Substitutions in a minibinder against MutT

The target is a protein from Actinocatenispora sera annotated as DNA mismatch repair protein MutT, and the sequence used may be one domain of it. Its site spans strands and loops, mixing aromatic, polar and charged side chains.

Target sequence: MRRIAAVAGILVRDDRLLLVRQQFRVRGFWSLPGGTVEDGESLLAALSRELVEETGLRPGPVVRLAHVTELCTPSFLSTAHVFVVAGWSAVDGFAGDPAGEVVASEFVPLSTARERIATLPFPAMREPLLGYLSGDTDRFYSYVADGSLTEARRTVPG

Starting binder, a helical design of 74 residues: SMEEAKKIAQKGLELIDKDPKAASKLFSKAIEKADKESAKKLIEMINEAMKKVSKRHVEMLMYVSIDLRQKVKQ

Modelled complex:
Amino acid sequence: MRRIAAVAGILVRDDRLLLVRQQFRVRGFWSLPGGTVEDGESLLAALSRELVEETGLRPGPVVRLAHVTELCTPSFLSTAHVFVVAGWSAVDGFAGDPAGEVVASEFVPLSTARERIATLPFPAMREPLLGYLSGDTDRFYSYVADGSLTEARRTVPG
Amino acid sequence: SMEEAKKIAQKGLELIDKDPKAASKLFSKAIEKADKESAKKLIEMINEAMKKVSKRHVEMLMYVSIDLRQKVKQ
């Protein structure tokens, strides 16, 4: 089973959360900015790279862990580290996501953020983030998907 | 047809590491042409591909899988 590392960033300013929209033909979803950690890349290097690429924002030095989410499927096991980013600066000349997958980024009110996140099709992305926004203190989430990724189930030890 | 949808999806998988934007468009076309039976076959193909493609492209295939499963439910 291959292992995949991913990172995501929680950026909040003036009670607004940064979300990005990924678009696949007729279907798109709003989620945290982030992506896969590349070979030889640290988690924080991946976080910086993905934020710059997707949003044009470079994270500052103050970063803390919100939670870690594991997703086990028949095809892969992924681990996503979700970081709270306290500050950032805009990069000059931002021209959009080089991969073309992220089509928008926006700071939205927390109420809008909860509504958008509630529509995410993957429980492993949706549930931990909604928990964080509600003040949940859980820092580790584990999910198993036996078939459909939209029907992944949260698990506990045993 | 089933063979047409499979051929288009296979071409997308061949391109995914070189030109992910082109691959994404091919997957969209394969999904559009798929009926219920071909969508089931494509899901199997996509699940196998998630084991092999560059890790940074697995998320794209997760979304392709969602759209294919919607075709199965129609």
């Amino acid at each position: 089973m291959r292992r995949i590392a991913a990172v995501a960033g929680i950026l909040v300013r003036d009670d607004r959360l940064l979300l990005v929209r990924q678009q696949f033909r007729v279907r798109g979803f709003w989620s945290l900015p982030g992506g896969t950690v590349e070979d030889g890349e640290s988690l924080l290097a991946a976080l910086s790279r993905e934020l710059v690429e997707e949003t044009g924002l470079r994270p500052g030095p103050v970063v803390r862990l919100a939670h870690v989410t594991e997703l086990c499927t028949p095809s892969f096991l992924s681990t996503a580290h979700v970081f709270v980013v306290a500050g950032w600066s805009a990069v000059d000349g931002f021209a959009g996501d080089p991969a073309g997958e992220v089509v928008a980024s926006e700071f939205v009110p927390l109420s809008t953020a909860r509504e958008r996140i509630a529509t995410l099709p993957f429980p492993a992305m949706r549930e931990p983030l909604l928990g964080y926004l509600s003040g949940d203190t859980d820092r580790f989430y584990s999910y198993v998907a036996d078939g459909s990724l939209t029907e992944a189930r949260r698990t506990v030890p045993g | 047809s089933m063979e047409e949808a499979k051929k288009i999806a296979q071409k997308g998988l061949e391109l995914i590491d070189k030109d992910p934007k082109a691959a994404s468009k091919l997957f969209s076309k394969a999904i559009e042409k798929a009926d219920k039976e071909s969508a089931k076959k494509l899901i199997e193909m996509i699940n196998e591909a998630m084991k092999k493609v560059s890790k940074r492209h697995v998320e794209m295939l997760m979304y392709v899988s969602i759209d294919l499963r919607q075709k199965v439910k129609q």

All structures and outcomes here are computed, with effects judged at the modelled interface, and none is measured. Each step makes substitutions in the binder and compares the result with the reference, the best design so far.

Step 1 combines p.Met50Leu and p.Met62Leu, and predicted binding is much weaker. In the reference, Met50 of helix 3 lies against the target's Ser75 and Phe76 and makes a backbone hydrogen bond to its Arg2. Met62 of helix 4 nestles among target Phe76, Phe122 and Leu149. The variant has no reliable placement. Branched leucine may fit less readily than flexible methionine at either position.

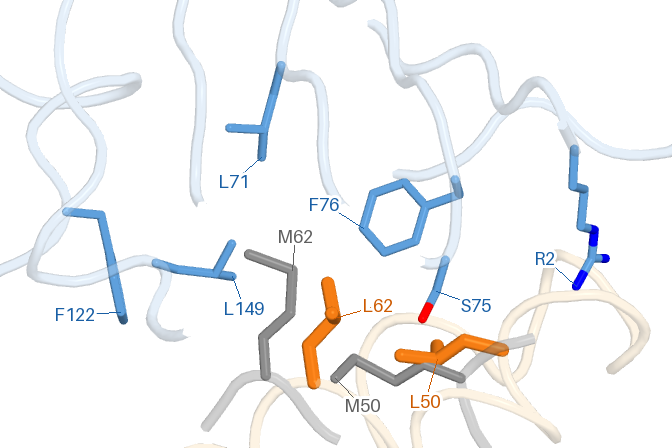
The p.Met50Leu and p.Met62Leu substitutions, with old side chains in gray, new ones in orange and target residues, including Phe76, Phe122 and Leu149, in blue. Throughout, dashed lines are the polar contacts of just the one model drawn; a bond that most other predictions lack is treated as absent in the text.

Step 2, p.Glu59Ile with p.Met62Arg, scores far below the reference. Glu59, in helix 4, only grazes the target's Gln22, whereas Arg62 would bring a charge into the nonpolar patch that methionine occupies. That is a plausible cost, though the complex is too uncertain to show it.

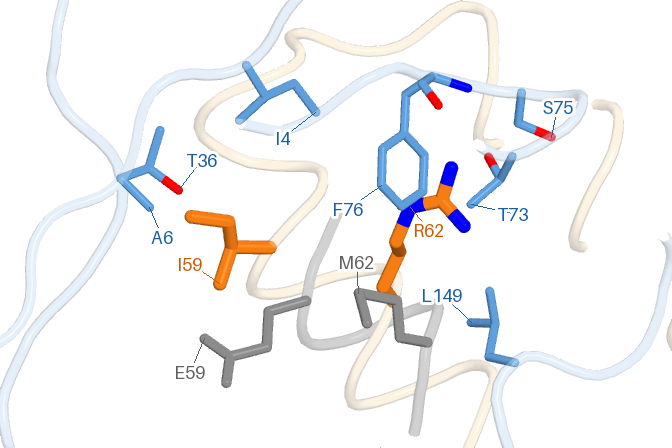
The p.Glu59Ile and p.Met62Arg variant laid onto the reference pose, near target Ile4, Thr36, Phe76 and Leu149.

In step 3, p.Met50Leu and p.Met62Phe are predicted to impair binding severely. No dependable pose emerges. Phenylalanine keeps position 62 hydrophobic, but its rigid ring may not fit between target Phe76 and Phe122. Leu50, shared with step 1, could equally be responsible.

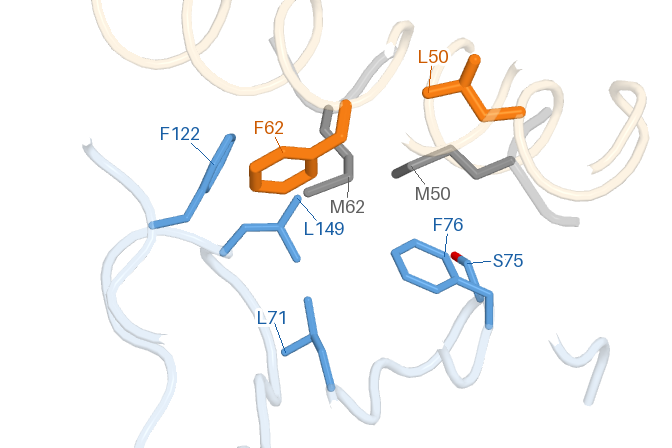
The p.Met50Leu and p.Met62Phe variant overlaid on the reference pose, with target Ser75, Phe76, Phe122 and Leu149.

Step 4 pairs p.Ser28Met with p.Asp67His and is expected to hurt badly. Ser28, in helix 2, rests against the target's Arg25, and Asp67, in helix 4, forms a salt bridge with its Arg27. Both replacements are larger and might crowd these arginines, but the model cannot place the variant with confidence.

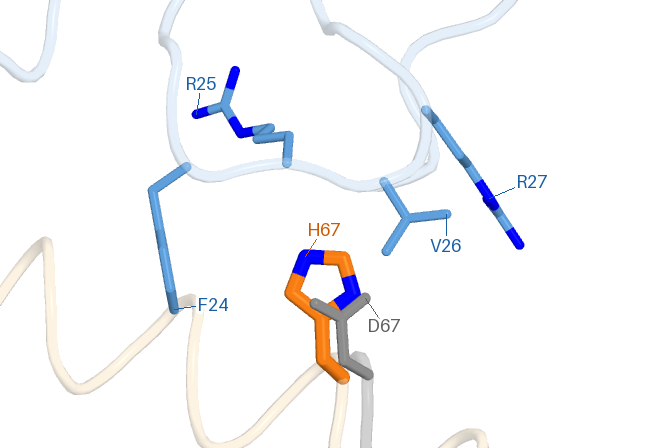
The p.Asp67His substitution beside target Phe24, Arg25, Val26 and Arg27.

With p.Ile31Gly and p.Asp67Glu in step 5, predicted binding is weaker. Glu67 keeps the negative charge, yet loses the salt bridge to target Arg27 and finds no other steady partner. Position 31 makes no lasting target contact before or after, although glycine there may destabilize helix 2.

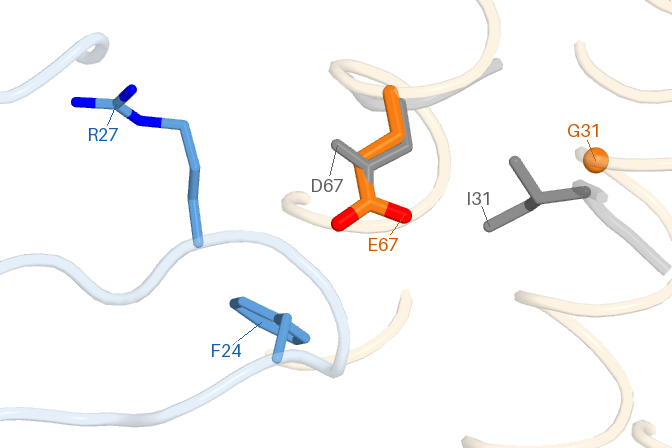
The p.Ile31Gly and p.Asp67Glu substitutions, shown with target Phe24 and Arg27.

Step 6 introduces p.Arg56Gln and p.Asp67Trp, which together score far below the reference. Arg56, in helix 4, merely brushes the target's Thr36. Tryptophan puts a very bulky ring where aspartate meets target Arg27, so crowding is conceivable, but there is no trustworthy pose to inspect.

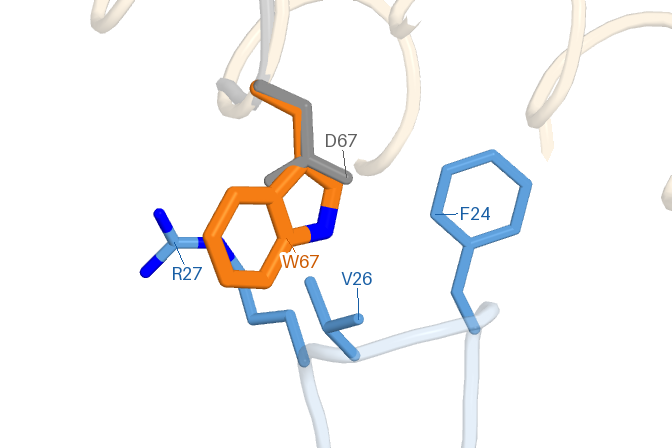
The p.Asp67Trp substitution, laid onto the reference pose near target Phe24, Val26 and Arg27.

Step 7 makes p.Val53Ala, p.Tyr63Gln, p.Ile66Pro and p.Asp67Leu, and predicted binding is far weaker. The pose becomes uncertain. In the reference, loop residue Val53 bonds through its backbone to target Arg2, Tyr63 lies against target Phe29 and Phe122, and Ile66 meets target Arg27, Pro121, Phe122 and Thr150. Proline lacks the amide hydrogen a helix needs, making Pro66 in helix 4 one suspect among several.

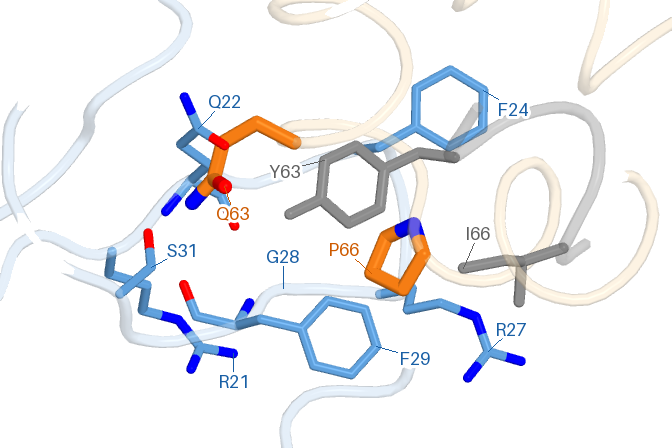
The p.Tyr63Gln and p.Ile66Pro substitutions overlaid on the reference pose, with target Phe24, Arg27 and Phe29.

In step 8, p.Ser28Arg, p.Lys51Leu, p.Val58Ala and p.Asp67Gln are expected to hurt greatly. Lys51, in helix 3, normally leans on target Ser75, and Val58, in helix 4, on target Ile4 and Phe76. Alanine would cover less of that nonpolar surface, while Arg28 would bring a like charge toward target Arg25. Without a credible pose, these remain possibilities.

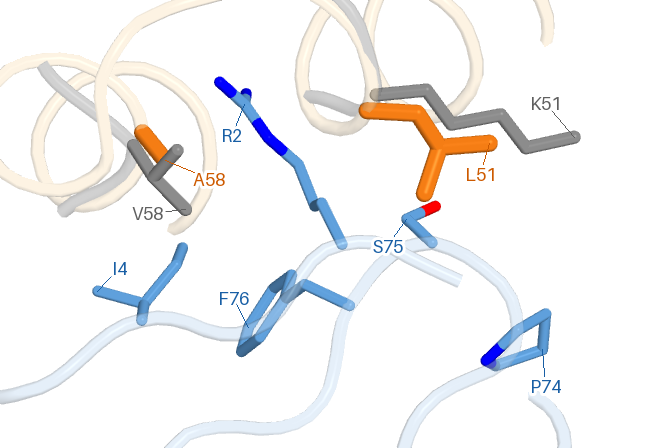
The p.Val58Ala and p.Lys51Leu substitutions on the reference pose, near target Ile4, Ser75 and Phe76.

Step 9, p.Ser24Val with p.Met62Ala, is predicted to impair binding sharply. In helix 2, Val24 settles against the target's Phe24, which serine hardly reaches. Ala62, however, gives up target Phe76 and Phe122 and only skims Leu149. The vacated hydrophobic space probably outweighs the new contact.

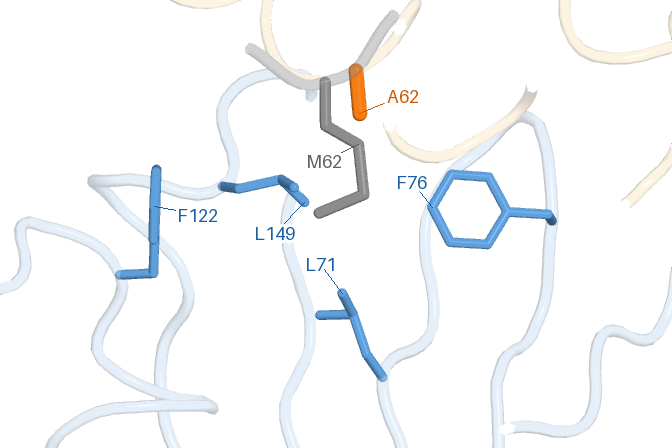
The p.Met62Ala substitution among target Leu71, Phe76, Phe122 and Leu149.

Step 10 brings p.Lys21Tyr, p.Lys55Asn, p.Arg56Val and p.Arg69Lys, and scores far below the reference. The variant cannot be placed reliably. Lys21 and Arg56 have only marginal contacts to lose, and Arg69 rests on target Ser148. Lys55, in helix 4, lies along target Ile4 and hydrogen-bonds to the backbone of target Arg3, a reach asparagine may lack.

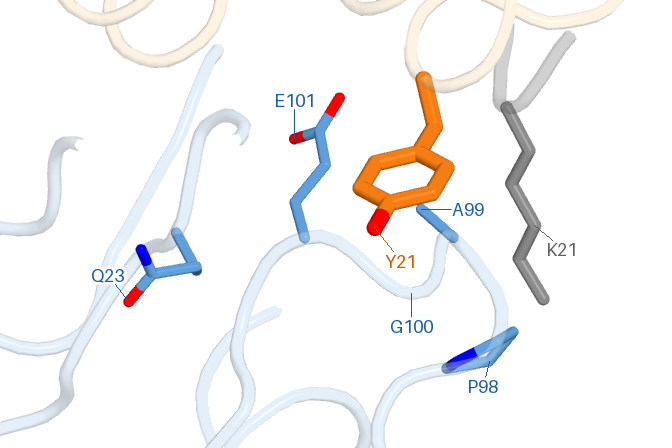
The p.Lys21Tyr substitution laid onto the reference pose, near target Ala99, Gly100 and Glu101.

Step 11 combines p.Asn47Gln and p.Arg69His, and predicted binding is stronger. Gln47, in helix 3, retains the backbone hydrogen bond to target Ser75, and His69, in helix 4, still rests on target Ser148. The unchanged binder Lys73 gains a salt bridge with target Glu151. That may account for the gain, though neither substitution can be credited alone. Both are carried into the new reference.

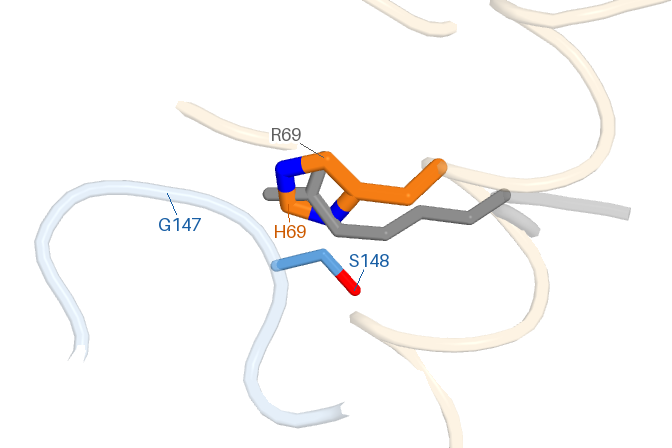
The p.Arg69His substitution beside target Gly147 and Ser148.

In step 12, p.Gln47Asp and p.His69Arg are predicted to impair binding heavily. Asp47 keeps the backbone bond to target Ser75, and Arg69 touches target Gly147 as well as Ser148. These contacts do not explain the decline.

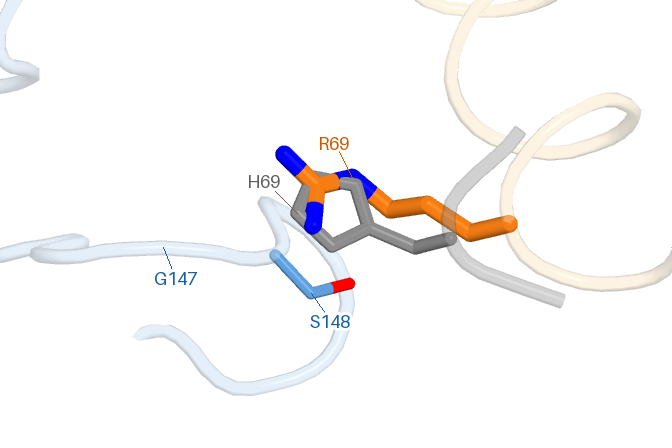
The p.His69Arg substitution with target Gly147 and Ser148.

Step 13 makes p.Ser24Asp, p.Ser28Gly, p.Glu59Leu and p.Tyr63Val, and is predicted to improve binding. Leu59 fits against the target's Phe24, Phe29 and Phe122, an aromatic cluster that suits a nonpolar side chain better than glutamate. Val63 keeps target Phe24 and Phe29 and trades Phe122 for Arg27. Asp24 forms a salt bridge with target Arg25, to which Gly28 loses serine's hydrogen bond. Binder Lys55 exchanges its bond to target Arg3 for a salt bridge with target Asp39. Better coverage of the rings is a plausible reason for the gain, and all four substitutions join the reference.

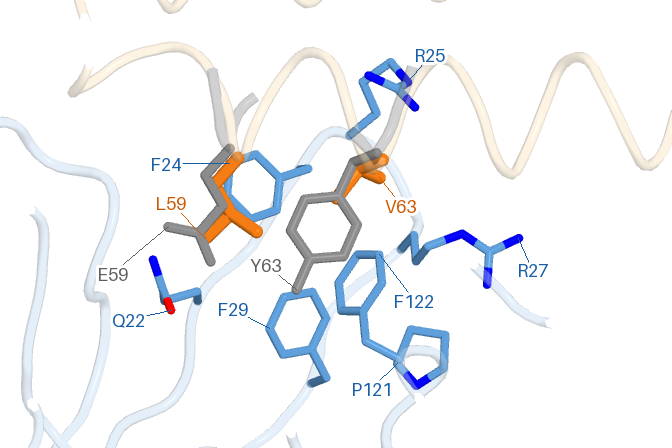
The p.Tyr63Val and p.Glu59Leu substitutions among target Phe24, Arg27, Phe29 and Phe122.

Step 14, with p.Lys21Gly, p.Ile31Gln, p.Val53Ala and p.Arg56Lys, scores below the reference. Gly21 loses contact with target Gly100, while positions 31 and 56 remain peripheral. Ala53 preserves the bond to target Arg2, as a backbone interaction allows. Target Arg25 swaps its salt bridges with binder Asp24 and Asp67 for one with Glu32, and binder Leu59 leaves target Phe122. No single cause stands out.

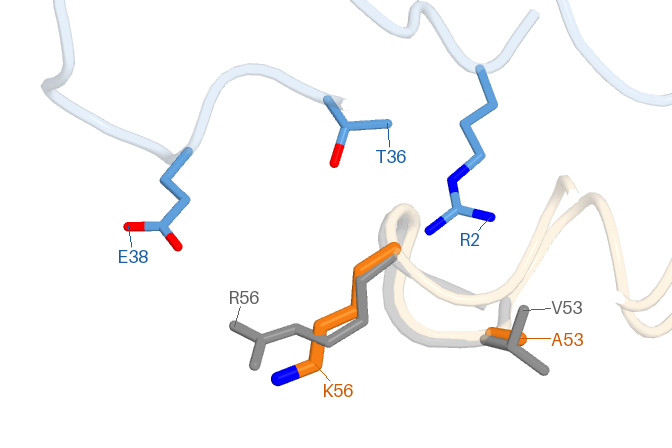
The p.Arg56Lys and p.Val53Ala substitutions near target Arg2, Thr36 and Glu38.

With p.Ile31Glu and p.Val63Leu in step 15, predicted binding is weaker. Leu63 reaches target Phe122 but leaves Phe29, and Glu31 loses isoleucine's faint contact with target Arg25. Binder Asp24 gains hydrogen bonds to that arginine, while Gln70 loses one to target Arg27 and Lys21 leaves target Gly100. The larger leucine may shift the fit, or helix 2 may miss its isoleucine.

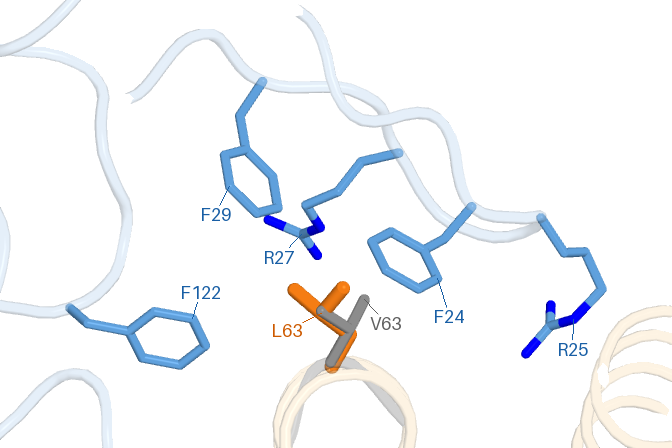
The p.Val63Leu substitution with target Phe24, Arg27, Phe29 and Phe122.

Step 16 pairs p.Asp24Asn with p.Lys51Gly and is expected to hurt considerably. Neutral Asn24 holds target Arg25 by a hydrogen bond instead of a salt bridge. Gly51 loses target Ser75, and despite new contacts elsewhere, binder Met50 also leaves that serine and Met62 leaves target Phe76. Glycine may loosen the end of helix 3 and its neighbors.

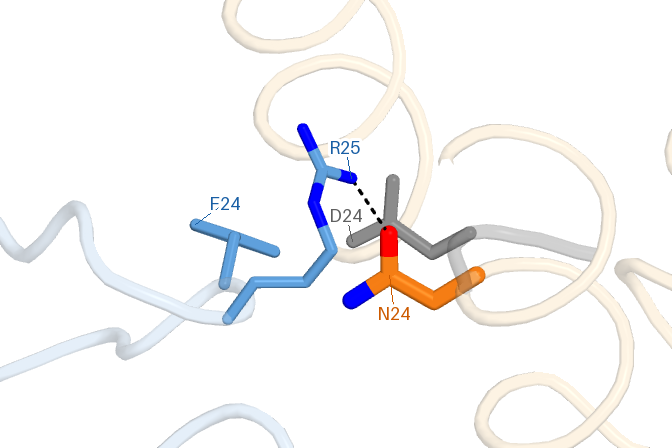
The p.Asp24Asn substitution beside target Phe24 and Arg25.

In step 17, p.Asp24Gln, p.Lys51Met, p.Lys55Tyr and p.Lys73Arg make predicted binding much weaker. Gln24 and Tyr55 cannot form their predecessors' salt bridges to target Arg25 and Asp39. Met51 removes a charge beside target Ser75, while Arg73 keeps the one that pairs with target Glu151. The pose is too doubtful to show which change matters.

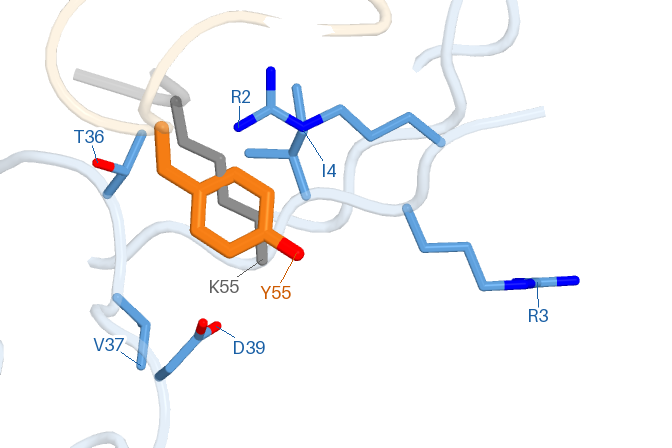
The p.Lys55Tyr substitution near target Arg3, Ile4, Thr36 and Asp39.

Step 18, p.Met60Gln with p.Asp67Ala, scores above the reference. Gln60, in helix 4, stays against target Phe24. Ala67 gives up salt bridges to target Arg25 and Arg27 and sits against Val26 instead. Binder Asp24 and Lys55 lose their salt bridges too, and Gln70 its bond to target Arg27. In exchange, Asp24 meets target Phe24 and bonds to the Arg25 backbone, and Lys51 gains a backbone bond to target Arg2. Every larger replacement at position 67 belongs to a poorer variant, so small size may matter more there than charge, though Gln60 may contribute. Both substitutions enter the reference.

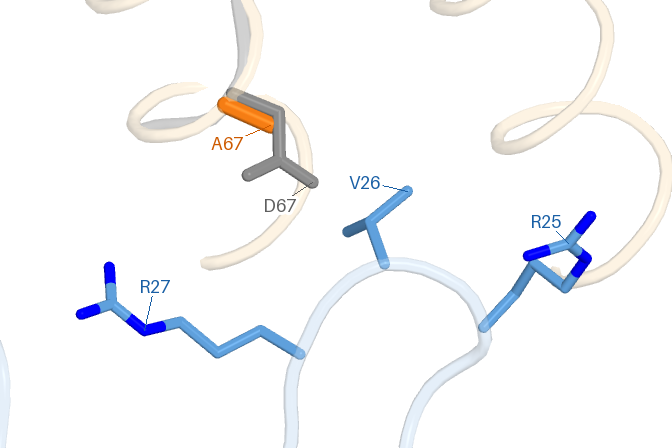
The p.Asp67Ala substitution beside target Arg25, Val26 and Arg27.

Step 19 makes p.Ile31Gln and p.Lys51Ile, which are predicted to impair binding severely. No convincing pose remains. Ile31 only grazes target Val26, but Lys51 rests on target Ser75 and bonds through its backbone to target Arg2. Isoleucine, branched close to the backbone, may disturb that arrangement, although the change in helix 2 could also be costly.

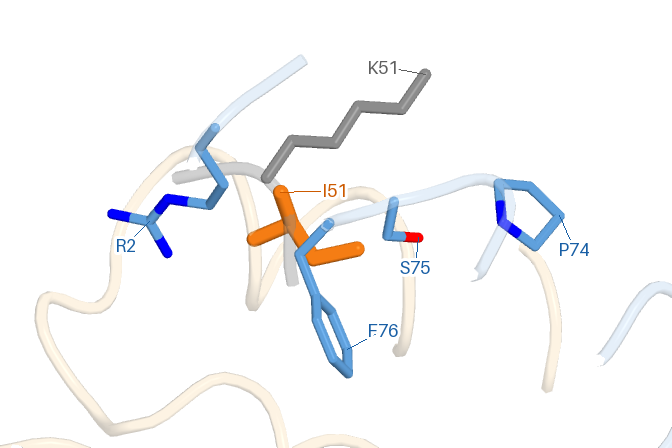
The p.Lys51Ile substitution overlaid on the reference pose, with target Arg2, Pro74, Ser75 and Phe76.

The best design overall comes from step 18. It has a confidently modelled interface and scores far above the start, carrying p.Ser24Asp, p.Ser28Gly, p.Asn47Gln, p.Glu59Leu, p.Met60Gln, p.Tyr63Val, p.Asp67Ala and p.Arg69His.

Final binder: SMEEAKKIAQKGLELIDKDPKAADKLFGKAIEKADKESAKKLIEMIQEAMKKVSKRHVLQLMVVSIALHQKVKQ

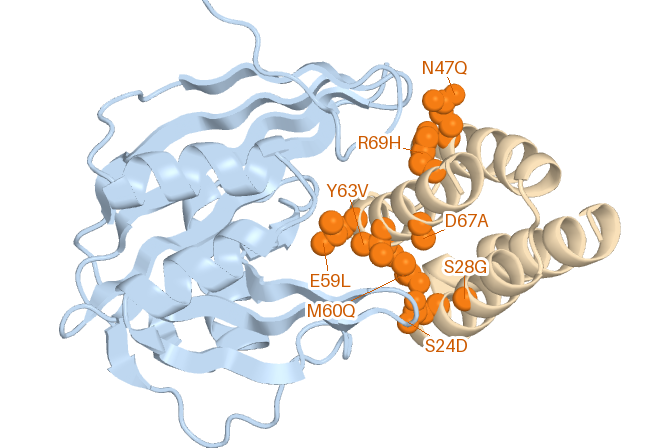
The whole final complex, with the target pale blue, the binder pale orange and side chains that differ from the start as orange spheres.

For this target, the predictions favor a nonpolar face on binder helix 4. Val58 covers target Ile4 and Phe76, Leu59 and compact Val63 meet target Phe24 and Phe29, and Leu59, flexible Met62 and Ile66 gather around target Phe122. Small Ala67 suits the spot beside target Val26.

Around that core, the favored design uses the backbone of Met50, Lys51 and Val53 to hold target Arg2, and that of Gln47 to hold target Ser75. Long, basic Lys55 reaches the backbone of target Arg3, while Arg56 and Lys73 pair with target Glu38 and Glu151. Polar Asp24 bonds to the backbone of target Arg25, and His69 rests on target Ser148.

The predictions argue against replacing binder Met62, Met50, Lys51 or Lys55, enlarging position 67, or putting proline in helix 4. Ile31 also seems worth keeping despite its scant contact. Since substitutions always come in groups, these preferences are inferences. Salt bridges need not be preserved at all costs, because predicted binding can strengthen even as several disappear.